The target is a bacterial thioredoxin-like fold domain-containing protein.

Target sequence: MIEVKVLGVGCANCKTTQDLIEKVCDDNDIAINLEKIEDQVKIMEYGIMSTPGVIVDGKIAHAGGIPENNHIIVV

Starting antibody Fv, numbered sequentially along each chain: VH: EVQLVESGGGLVQPGGSLRLSCAASGFDFSKYFMHWVRQAPGKGLEWVAYILSLTGLKYYADSVKGRFTISADTSKNTAYLQMNSLRAEDTAVYYCARNKLNLDDGAVSLDYWGQGTLVTVSS VL: DIQMTQSPSSLSASVGDRVTITCRASQSIGDNLAWYQQKPGKAPKLLIYSADTLESGVPSRFSGSRSGTDFTLTISSLQPEDFATYYCQQADKYGILTFGQGTKVEIK

Computed backbone of the complex, before any changes:
Amino acid sequence: MIEVKVLGVGCANCKTTQDLIEKVCDDNDIAINLEKIEDQVKIMEYGIMSTPGVIVDGKIAHAGGIPENNHIIVV
Amino acid sequence: EVQLVESGGGLVQPGGSLRLSCAASGFDFSKYFMHWVRQAPGKGLEWVAYILSLTGLKYYADSVKGRFTISADTSKNTAYLQMNSLRAEDTAVYYCARNKLNLDDGAVSLDYWGQGTLVTVSS
Amino acid sequence: DIQMTQSPSSLSASVGDRVTITCRASQSIGDNLAWYQQKPGKAPKLLIYSADTLESGVPSRFSGSRSGTDFTLTISSLQPEDFATYYCQQADKYGILTFGQGTKVEIK
């Protein structure tokens, strides 16, 4: 099970990012545990300065703007 | 009122060392990424390093990695840049700057800057 | 590495002119771009963040826009206090910053 965190404060791009990740993972039969992180201090503790942030298994995968579909997925 | 005041600049010979300070007031320094940005005379801006004192997270530009050390003392609301093995190309005005808190689709930006402190590395 | 190509390196303009400055990113950076103004002997001042959002207290004659990887700072009607050097800036996902080379705006 891949752990995915989507970091940001209730923004449209943050929602879109979450939906995109869920859709791409569903389409590829990839099991994920997705968590939203909206607390400012926690977001900073991951080293994220620009949202939406995406953390995959503890590593920064993306920061700033909506990620591109085919290049975010860790298989 | 947010203020950042750099100090510690001066004239130093190549191979020498200096320690810069960035004294912050008007905000909780521990909750912000703090950056050092330098500008050689007549040249553009060059990012040097940042620190998040809350976690100790640090990053350096390749041009200074191994020679410069960024640190912070939260009890004094102050960031430091220890500069060792100084070279002529390190001659610049050094600014400290605060990373704007914008977690609402924000880009990385620096909303407050100090006035800068001049470091001159010359024989 | 993401490179920022800022153009022009300098320009001359008259008060009241419309001025346009461009930064091009070497790859997609979304809206993760800021613009700064710097006057001689002073620290840079943040003008625009997130490509098109004005920082508080910045006059509305300043605007930013993005088309793909091309970013534009526009001054709709140049004022005497706008003669300065302008820089764009992006950050990678780790927060490592890259500035454009700067554009000096001079009085004609």

Every structure and effect on binding described here is a model's prediction, presumably a reasonable guess, and none has been measured.

What happens on changing heavy-chain alanine 107 to tyrosine?

Result: Predicted affinity rises sharply. In CDR-H3, the alanine only grazes target Ser50, whereas the tyrosine rests against target Gly64 and hydrogen-bonds to the backbone of Gly65. Glycines leave the backbone exposed, which probably suits a flat ring with a polar tip. Heavy-chain Asp105 also gains hydrogen bonds to the backbone of target Ala12 and Asn13, although heavy-chain Gly106 loses its bond to target Ser50. This mutant becomes the working design.

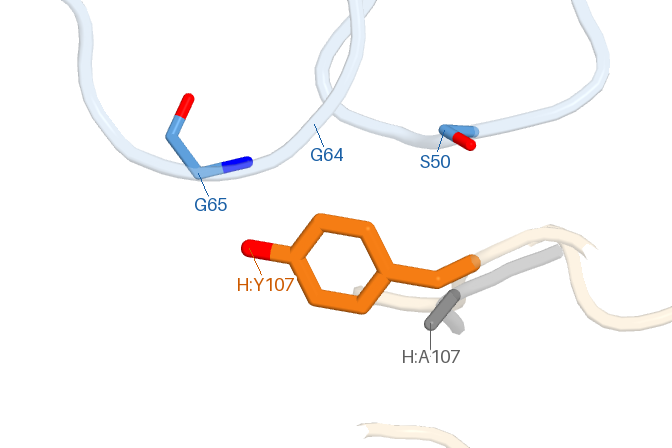
Heavy-chain alanine 107 to tyrosine near target Ser50, Gly64 and Gly65, with the old side chain gray, the new one orange and target residues blue. These views use one predicted model apiece and draw its polar contacts as dashes; a bond that most other predictions lack is treated as absent in the text.

What about light-chain lysine 93 to arginine and glycine 95 to lysine?

Result: The calculation strongly disfavors the pair. In the working design's CDR-L3, Lys93 lies against target Ile60 and Gly95 brushes target Met49. The mutant cannot be placed reliably, so its contacts are unknown. Extra bulk and charge may fit poorly beside these hydrophobic residues, but neither mutation can be singled out.

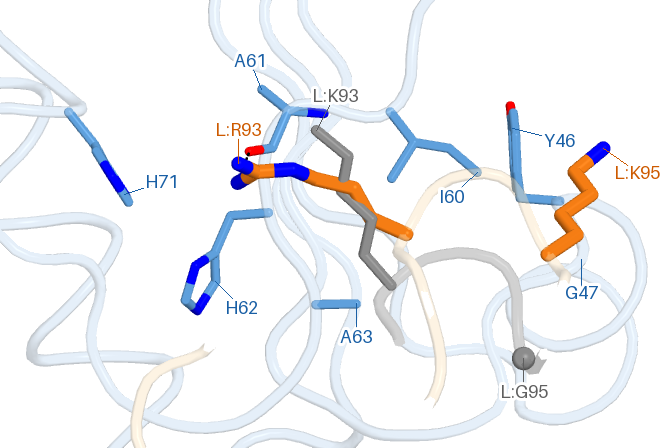
Light-chain lysine 93 to arginine and glycine 95 to lysine, with target Tyr46, Gly47 and Ile60 to Ala63.

How do heavy-chain aspartate 104 to tryptophan and light-chain tyrosine 94 to leucine fare?

Result: This mutant is expected to be a much weaker binder. Asp104 lightly touches the target's Val9 to Ala12 stretch and Thr51. The tryptophan packs against target Cys11, while light-chain Leu94 keeps the tyrosine's contact with target Ile60. However, heavy-chain Leu103 loses its backbone hydrogen bond to target Val9, and Asp105 its bonds to target Ala12 and Asn13. The large ring may unseat CDR-H3, though the light-chain mutation could contribute.

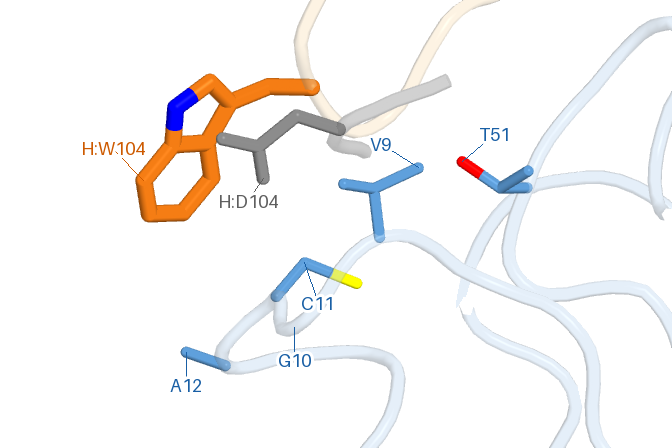
Heavy-chain aspartate 104 to tryptophan, with target Val9 to Ala12 and Thr51.

What does heavy-chain leucine 101 to isoleucine do?

Result: Predicted affinity falls steeply. The leucine sits against target Met44, but the isoleucine makes only slight contact with target Gln40. Heavy-chain Leu103 loses its hold on target Val9, and Asp105 its bond to target Ala12. A new hydrogen bond from light-chain Ser28 to target Glu68 does not compensate. With these neighbors, branching closer to the backbone appears to shift CDR-H3.

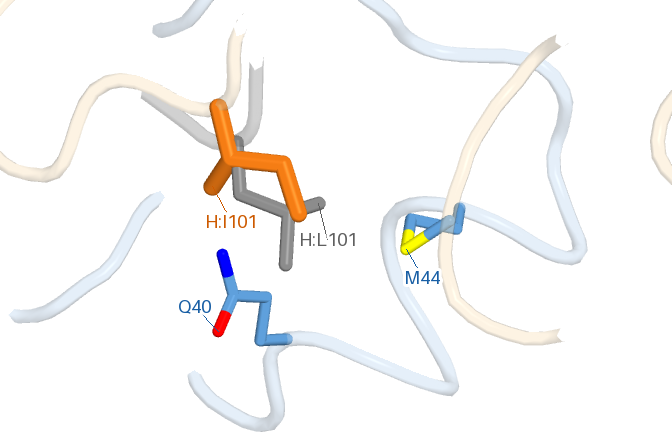
Heavy-chain leucine 101 to isoleucine, with target Gln40 and Met44.

What comes of heavy-chain leucine 103 to tyrosine with light-chain alanine 91 to serine?

Result: The calculation favors this mutant. Leu103 nestles among target Val9, Gln40, Ile43, Met49 and Thr51, with backbone hydrogen bonds to Val9 and Thr51. The tyrosine keeps all of this and reaches target Ile48, packing against it and hydrogen-bonding to its backbone. Light-chain Ser91 skims target Ser50, where alanine made no steady contact, and light-chain Lys93 gains a bond to the backbone of target Ile60. Fuller occupation of the pocket is a plausible reason, though the mutations are not separated here. Both enter the working design.

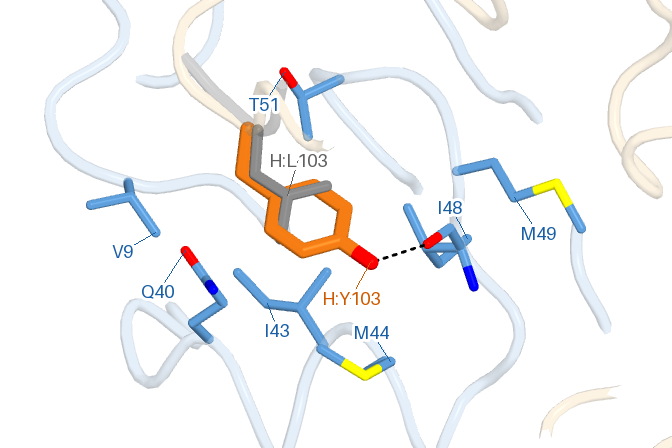
Heavy-chain leucine 103 to tyrosine, with target Val9, Gln40, Ile43, Ile48, Met49 and Thr51.

What if heavy-chain tyrosine 50 goes to isoleucine, leucine 52 to phenylalanine, glycine 106 to tyrosine and tyrosine 107 to aspartate?

Result: Much weaker binding is predicted, and the model finds no dependable arrangement for the complex. In the working design, Tyr50 and Leu52 of CDR-H2 cover target Met49 and Met44 respectively, and Gly106 hydrogen-bonds to target Thr51. Crowding at 106 and loss of the ring that meets target Gly64 are both possible causes.

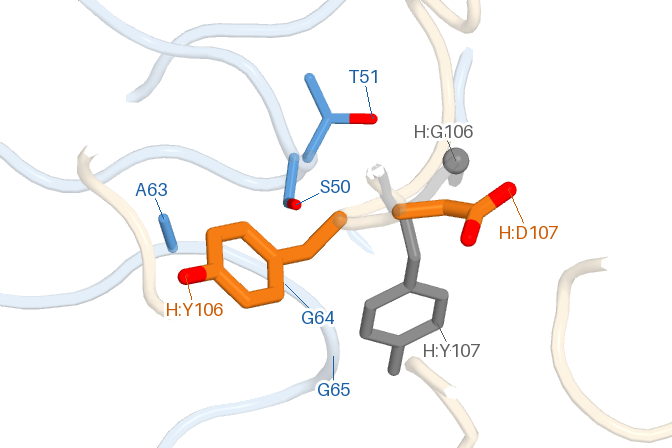
Heavy-chain glycine 106 to tyrosine and tyrosine 107 to aspartate, laid onto the working design's pose near target Ser50, Thr51 and Ala63 to Gly65.

What follows from heavy-chain lysine 31 to leucine, leucine 52 to phenylalanine, leucine 101 to isoleucine and tyrosine 103 to leucine?

Result: The mutant is expected to be a stronger binder. In CDR-H1, Leu31 lightly touches target Val41 as well as the Met44 that lysine grazed. Phe52 extends the leucine's contact with target Met44 to Glu45, and Ile101 packs against target Gln40 and Met44, where leucine was by now only skimming Met44. Restoring Leu103 gives up target Ile48 but keeps the rest of the pocket. Heavy-chain Leu54 and Asn99 gain contacts with target Glu45 and Met49 respectively, while light-chain Lys93 loses its hydrogen bond to target Ile60.

Better nonpolar coverage of the target helix around Met44 may explain the gain, though no single mutation can take the credit. Ile101 was disfavored alone, so its effect seems to depend on its neighbors. All four mutations carry into the working design.

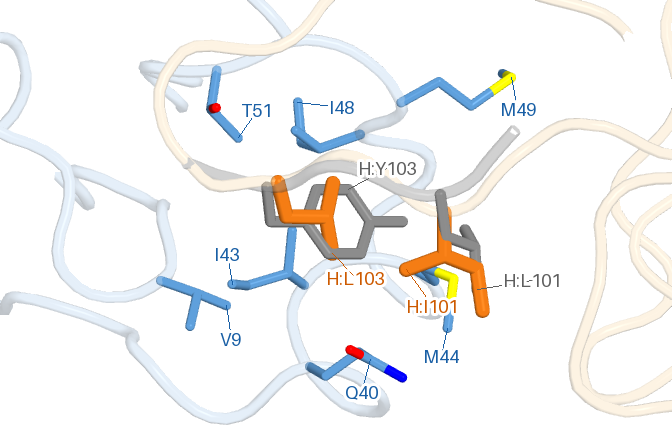
Heavy-chain tyrosine 103 to leucine and leucine 101 to isoleucine, with target Val9, Gln40, Ile43, Met44, Ile48 and Met49.

How does the design respond to heavy-chain isoleucine 101 to tryptophan, leucine 103 to isoleucine, glycine 106 to histidine and tyrosine 107 to lysine?

Result: Predicted affinity drops a long way, and the binding geometry becomes uncertain. The original residues span the target from Met44 through Val9 and Thr51 to Gly65. Reshaping so much of CDR-H3 probably spoils its fit, but the responsible mutation cannot be identified.

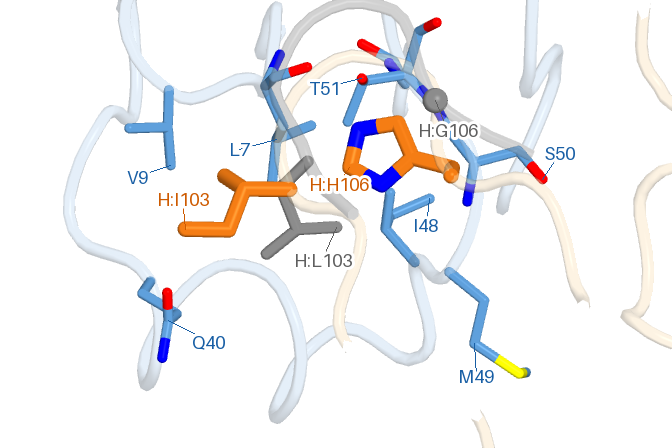
Heavy-chain leucine 103 to isoleucine and glycine 106 to histidine, overlaid on the working design's pose with target Val9, Gln40 and Ile48 to Thr51.

What about heavy-chain phenylalanine 52 to tyrosine, leucine 54 to isoleucine, leucine 57 to glycine and leucine 103 to glutamate?

Result: The set is heavily disfavored by the calculation, which yields no trustworthy complex. Phe52 and Leu54 had rested on target Glu45, with Leu57 just reaching target Gly47. Glu103 would put a charge among target Val9, Ile43 and Met49, a likely cost, although the CDR-H2 mutations may matter too.

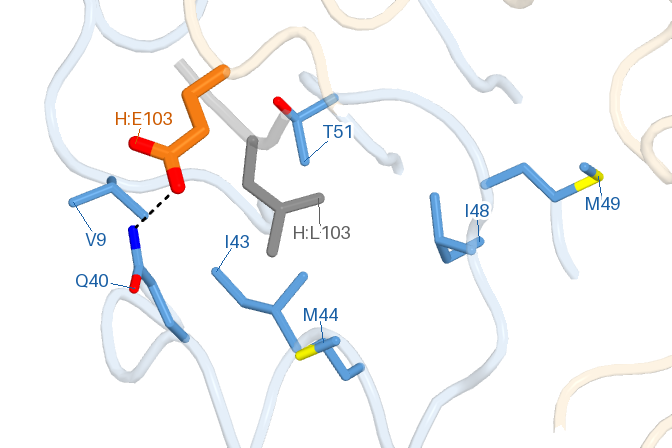
Heavy-chain leucine 103 to glutamate, with target Val9, Gln40, Ile43, Met49 and Thr51.

What is the effect of light-chain tyrosine 94 to glutamine?

Result: A much weaker binder is expected. The tyrosine packs against target Ile60, whereas glutamine leaves it and merely brushes target Met49. Heavy-chain Asp104 also loses contact with target Cys11, and Tyr107 its hydrogen bond to target Gly65. A flexible polar side chain seems a poor substitute for a ring that covers a hydrophobic residue and may help steady the whole interface.

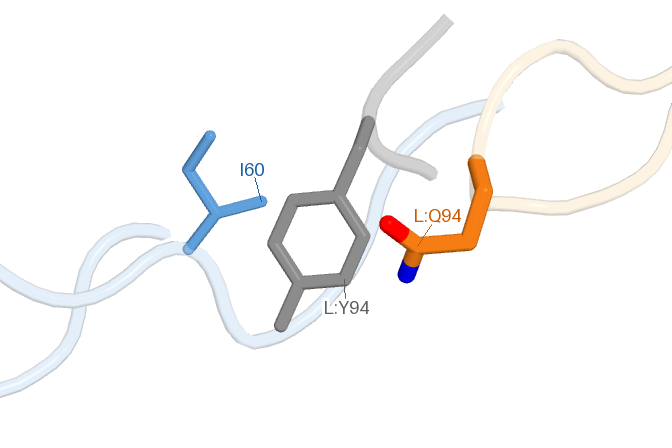
Light-chain tyrosine 94 to glutamine, with target Ile60.

What happens with heavy-chain aspartate 105 to histidine and glycine 106 to glutamine?

Result: Predicted affinity falls markedly. Asp105 contacts target Cys11 and hydrogen-bonds to target Ala12, Asn13 and Thr51, but the histidine makes no lasting contact. Gln106 keeps only part of the glycine's bonding to target Thr51, and heavy-chain Leu103 loses its bond to target Val9 and its contact with Ile43. Target Ala12 and Asn13 begin a helix, where free backbone NH groups welcome a carboxylate. Losing that pairing may account for much of the fall, though the mutations are tested together.

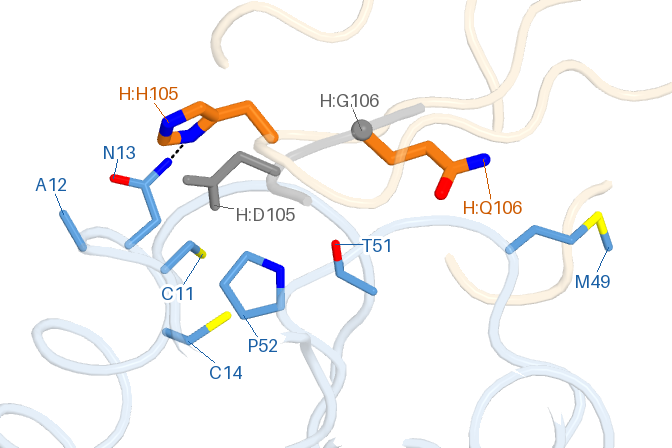
Heavy-chain aspartate 105 to histidine and glycine 106 to glutamine, with target Cys11 to Cys14 and Thr51.

How do heavy-chain asparagine 99 to leucine, isoleucine 101 to phenylalanine and aspartate 104 to glycine fare alongside light-chain lysine 93 to aspartate?

Result: The calculation strongly disfavors them and cannot settle on a placement. The heavy-chain residues had met target Met49, Met44 and Cys11, while Lys93 lay along target Ile60, His62 and Ala63. Aspartate shortens that side chain and reverses its charge, but any of the mutations could be responsible.

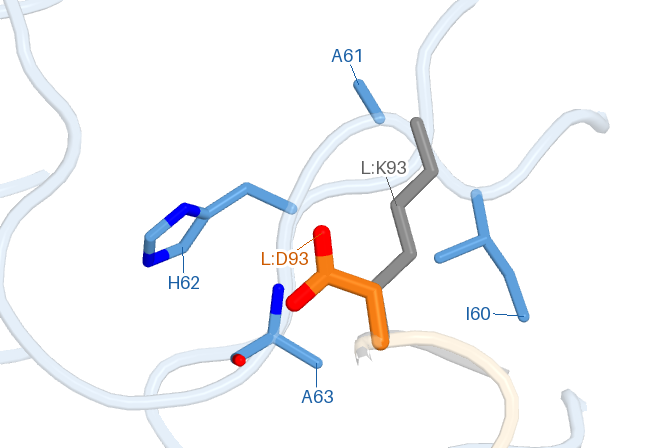
Light-chain lysine 93 to aspartate, superimposed on the working design's pose beside target Ile60 to Ala63.

What does heavy-chain aspartate 104 to leucine do by itself?

Result: Binding is predicted to be far weaker. The leucine keeps the aspartate's contact with target Cys11 and adds Val9, so the contacts do not explain the loss. Aspartate's charge or polarity may help shape the loop in a way that extra packing cannot replace.

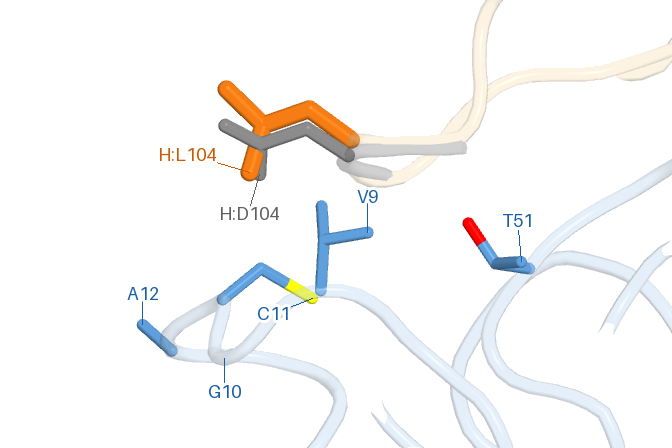
Heavy-chain aspartate 104 to leucine, with target Val9 to Ala12 and Thr51.

And heavy-chain aspartate 104 to isoleucine with light-chain lysine 93 to phenylalanine?

Result: Predicted affinity declines steeply. Ile104 likewise adds target Val9 to the Cys11 contact. Phe93 keeps the lysine's contacts with target His62 and Ala63 but trades Ile60 for Ala61. Neither shift clearly explains the outcome, though it fits a preference for aspartate at 104.

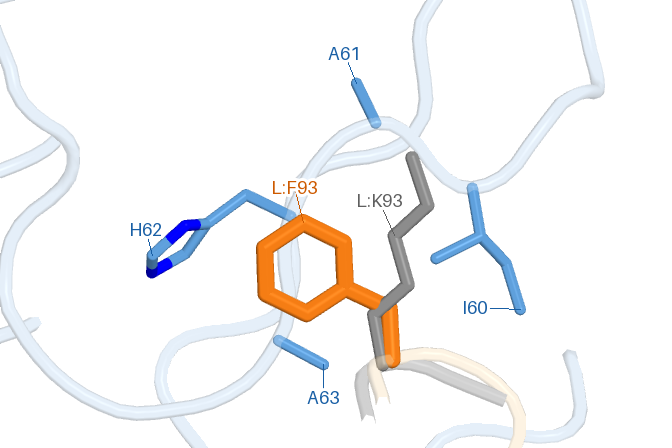
Light-chain lysine 93 to phenylalanine, with target Ile60 to Ala63.

What comes of heavy-chain phenylalanine 52 to tyrosine, leucine 54 to methionine, glycine 106 to asparagine and valine 108 to histidine?

Result: This mutant should be a much weaker binder by the calculation, with no reliable structure to inspect. The replaced residues had met target Met44, Glu45, Thr51 and Met49. Asparagine may crowd the backbone approach to Thr51, and histidine is larger and more polar than the valine against Met49, but their separate effects are unknown.

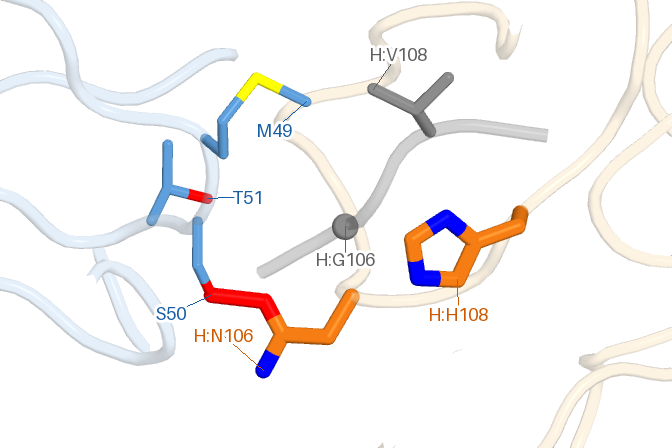
Heavy-chain glycine 106 to asparagine and valine 108 to histidine, with target Met49, Ser50 and Thr51.

What if heavy-chain threonine 55 goes to aspartate and asparagine 99 to leucine?

Result: Predicted affinity falls sharply, and the mutant's position on the target is unclear. Thr55 had rested against target Glu45, which could repel an aspartate. Asn99 had contacted target Met49, and leucine there might disturb the base of CDR-H3. Either could explain the result.

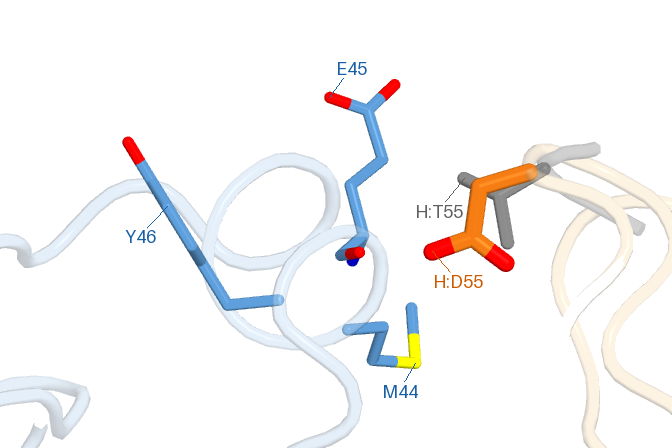
Heavy-chain threonine 55 to aspartate, laid onto the working design's pose near target Met44, Glu45 and Tyr46.

What is the effect of light-chain serine 91 to asparagine?

Result: The calculation strongly disfavors it and gives no convincing complex. The serine only just reaches target Ser50, so little direct contact is at stake. The larger amide may simply lack room.

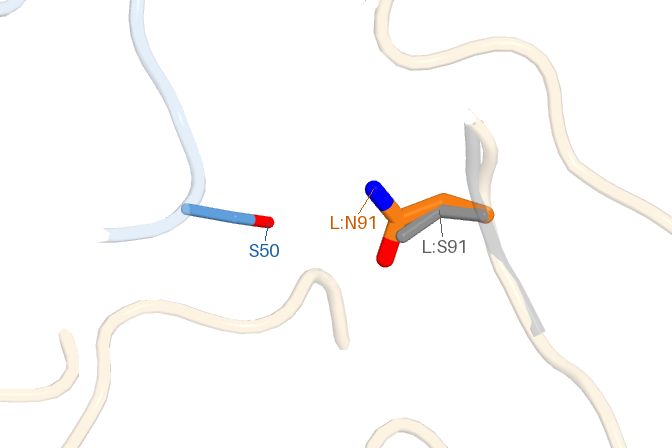
Light-chain serine 91 to asparagine, overlaid on the working design's pose beside target Ser50.

What is the effect of light-chain serine 91 to alanine?

Result: Predicted affinity is essentially unchanged, and the working design keeps its serine. Alanine drops the faint contact with target Ser50, suggesting that small size matters more here than the hydroxyl. It also hints that Tyr103 supplied the gain when it arrived with Ser91, although the background has since changed.

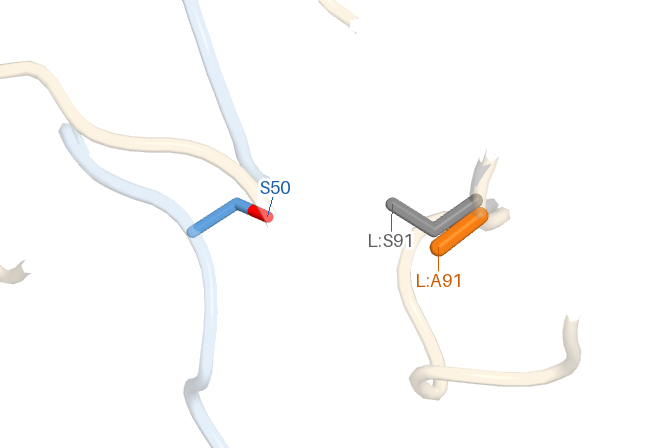
Light-chain serine 91 to alanine, with target Ser50.

The best design overall carries heavy-chain lysine 31 to leucine, leucine 52 to phenylalanine, leucine 101 to isoleucine and alanine 107 to tyrosine, plus light-chain alanine 91 to serine. Its interface is modelled with confidence, and it is expected to bind much more strongly than the starting antibody.

Final sequence: VH: EVQLVESGGGLVQPGGSLRLSCAASGFDFSLYFMHWVRQAPGKGLEWVAYIFSLTGLKYYADSVKGRFTISADTSKNTAYLQMNSLRAEDTAVYYCARNKINLDDGYVSLDYWGQGTLVTVSS VL: DIQMTQSPSSLSASVGDRVTITCRASQSIGDNLAWYQQKPGKAPKLLIYSADTLESGVPSRFSGSRSGTDFTLTISSLQPEDFATYYCQQSDKYGILTFGQGTKVEIK

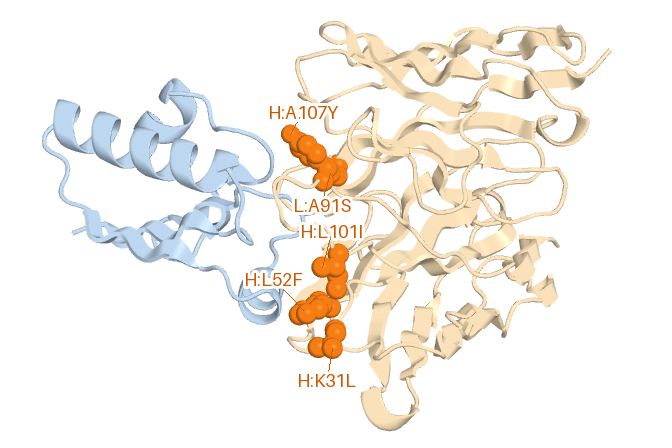
The whole final complex, with the target pale blue, the binder pale orange and side chains that differ from the start as orange spheres.

What does this target want from a binder?

The predictions favor an interface centered on CDR-H3. Heavy-chain 103 takes leucine or tyrosine in the pocket lined by target Val9, Ile43 and Met49. Heavy-chain Asp104 sits by target Cys11, Asp105 bonds to the helix start at target Ala12 and Asn13, and Gly106 lies close against target Thr51. Heavy-chain Tyr107, over target Gly64 and Gly65, is the clearest single gain.

Around this core, the predictions favor largely nonpolar cover for target Met44 and Met49, supplied by heavy-chain Phe33, Tyr50, Phe52, Ile101 and Val108, with the choice at 101 depending on its neighbors. On the light chain, they favor Lys93 and Tyr94 beside target Ile60, and serine or alanine at 91.

They disfavor hydrophobic replacements for heavy-chain Asp104, glutamine at light-chain 94 and asparagine at light-chain 91. Less certainly, because these come only in combinations, they argue against replacing heavy-chain Asp105, adding a side chain at 106, burying a charge at 103 or placing an acid beside target Glu45.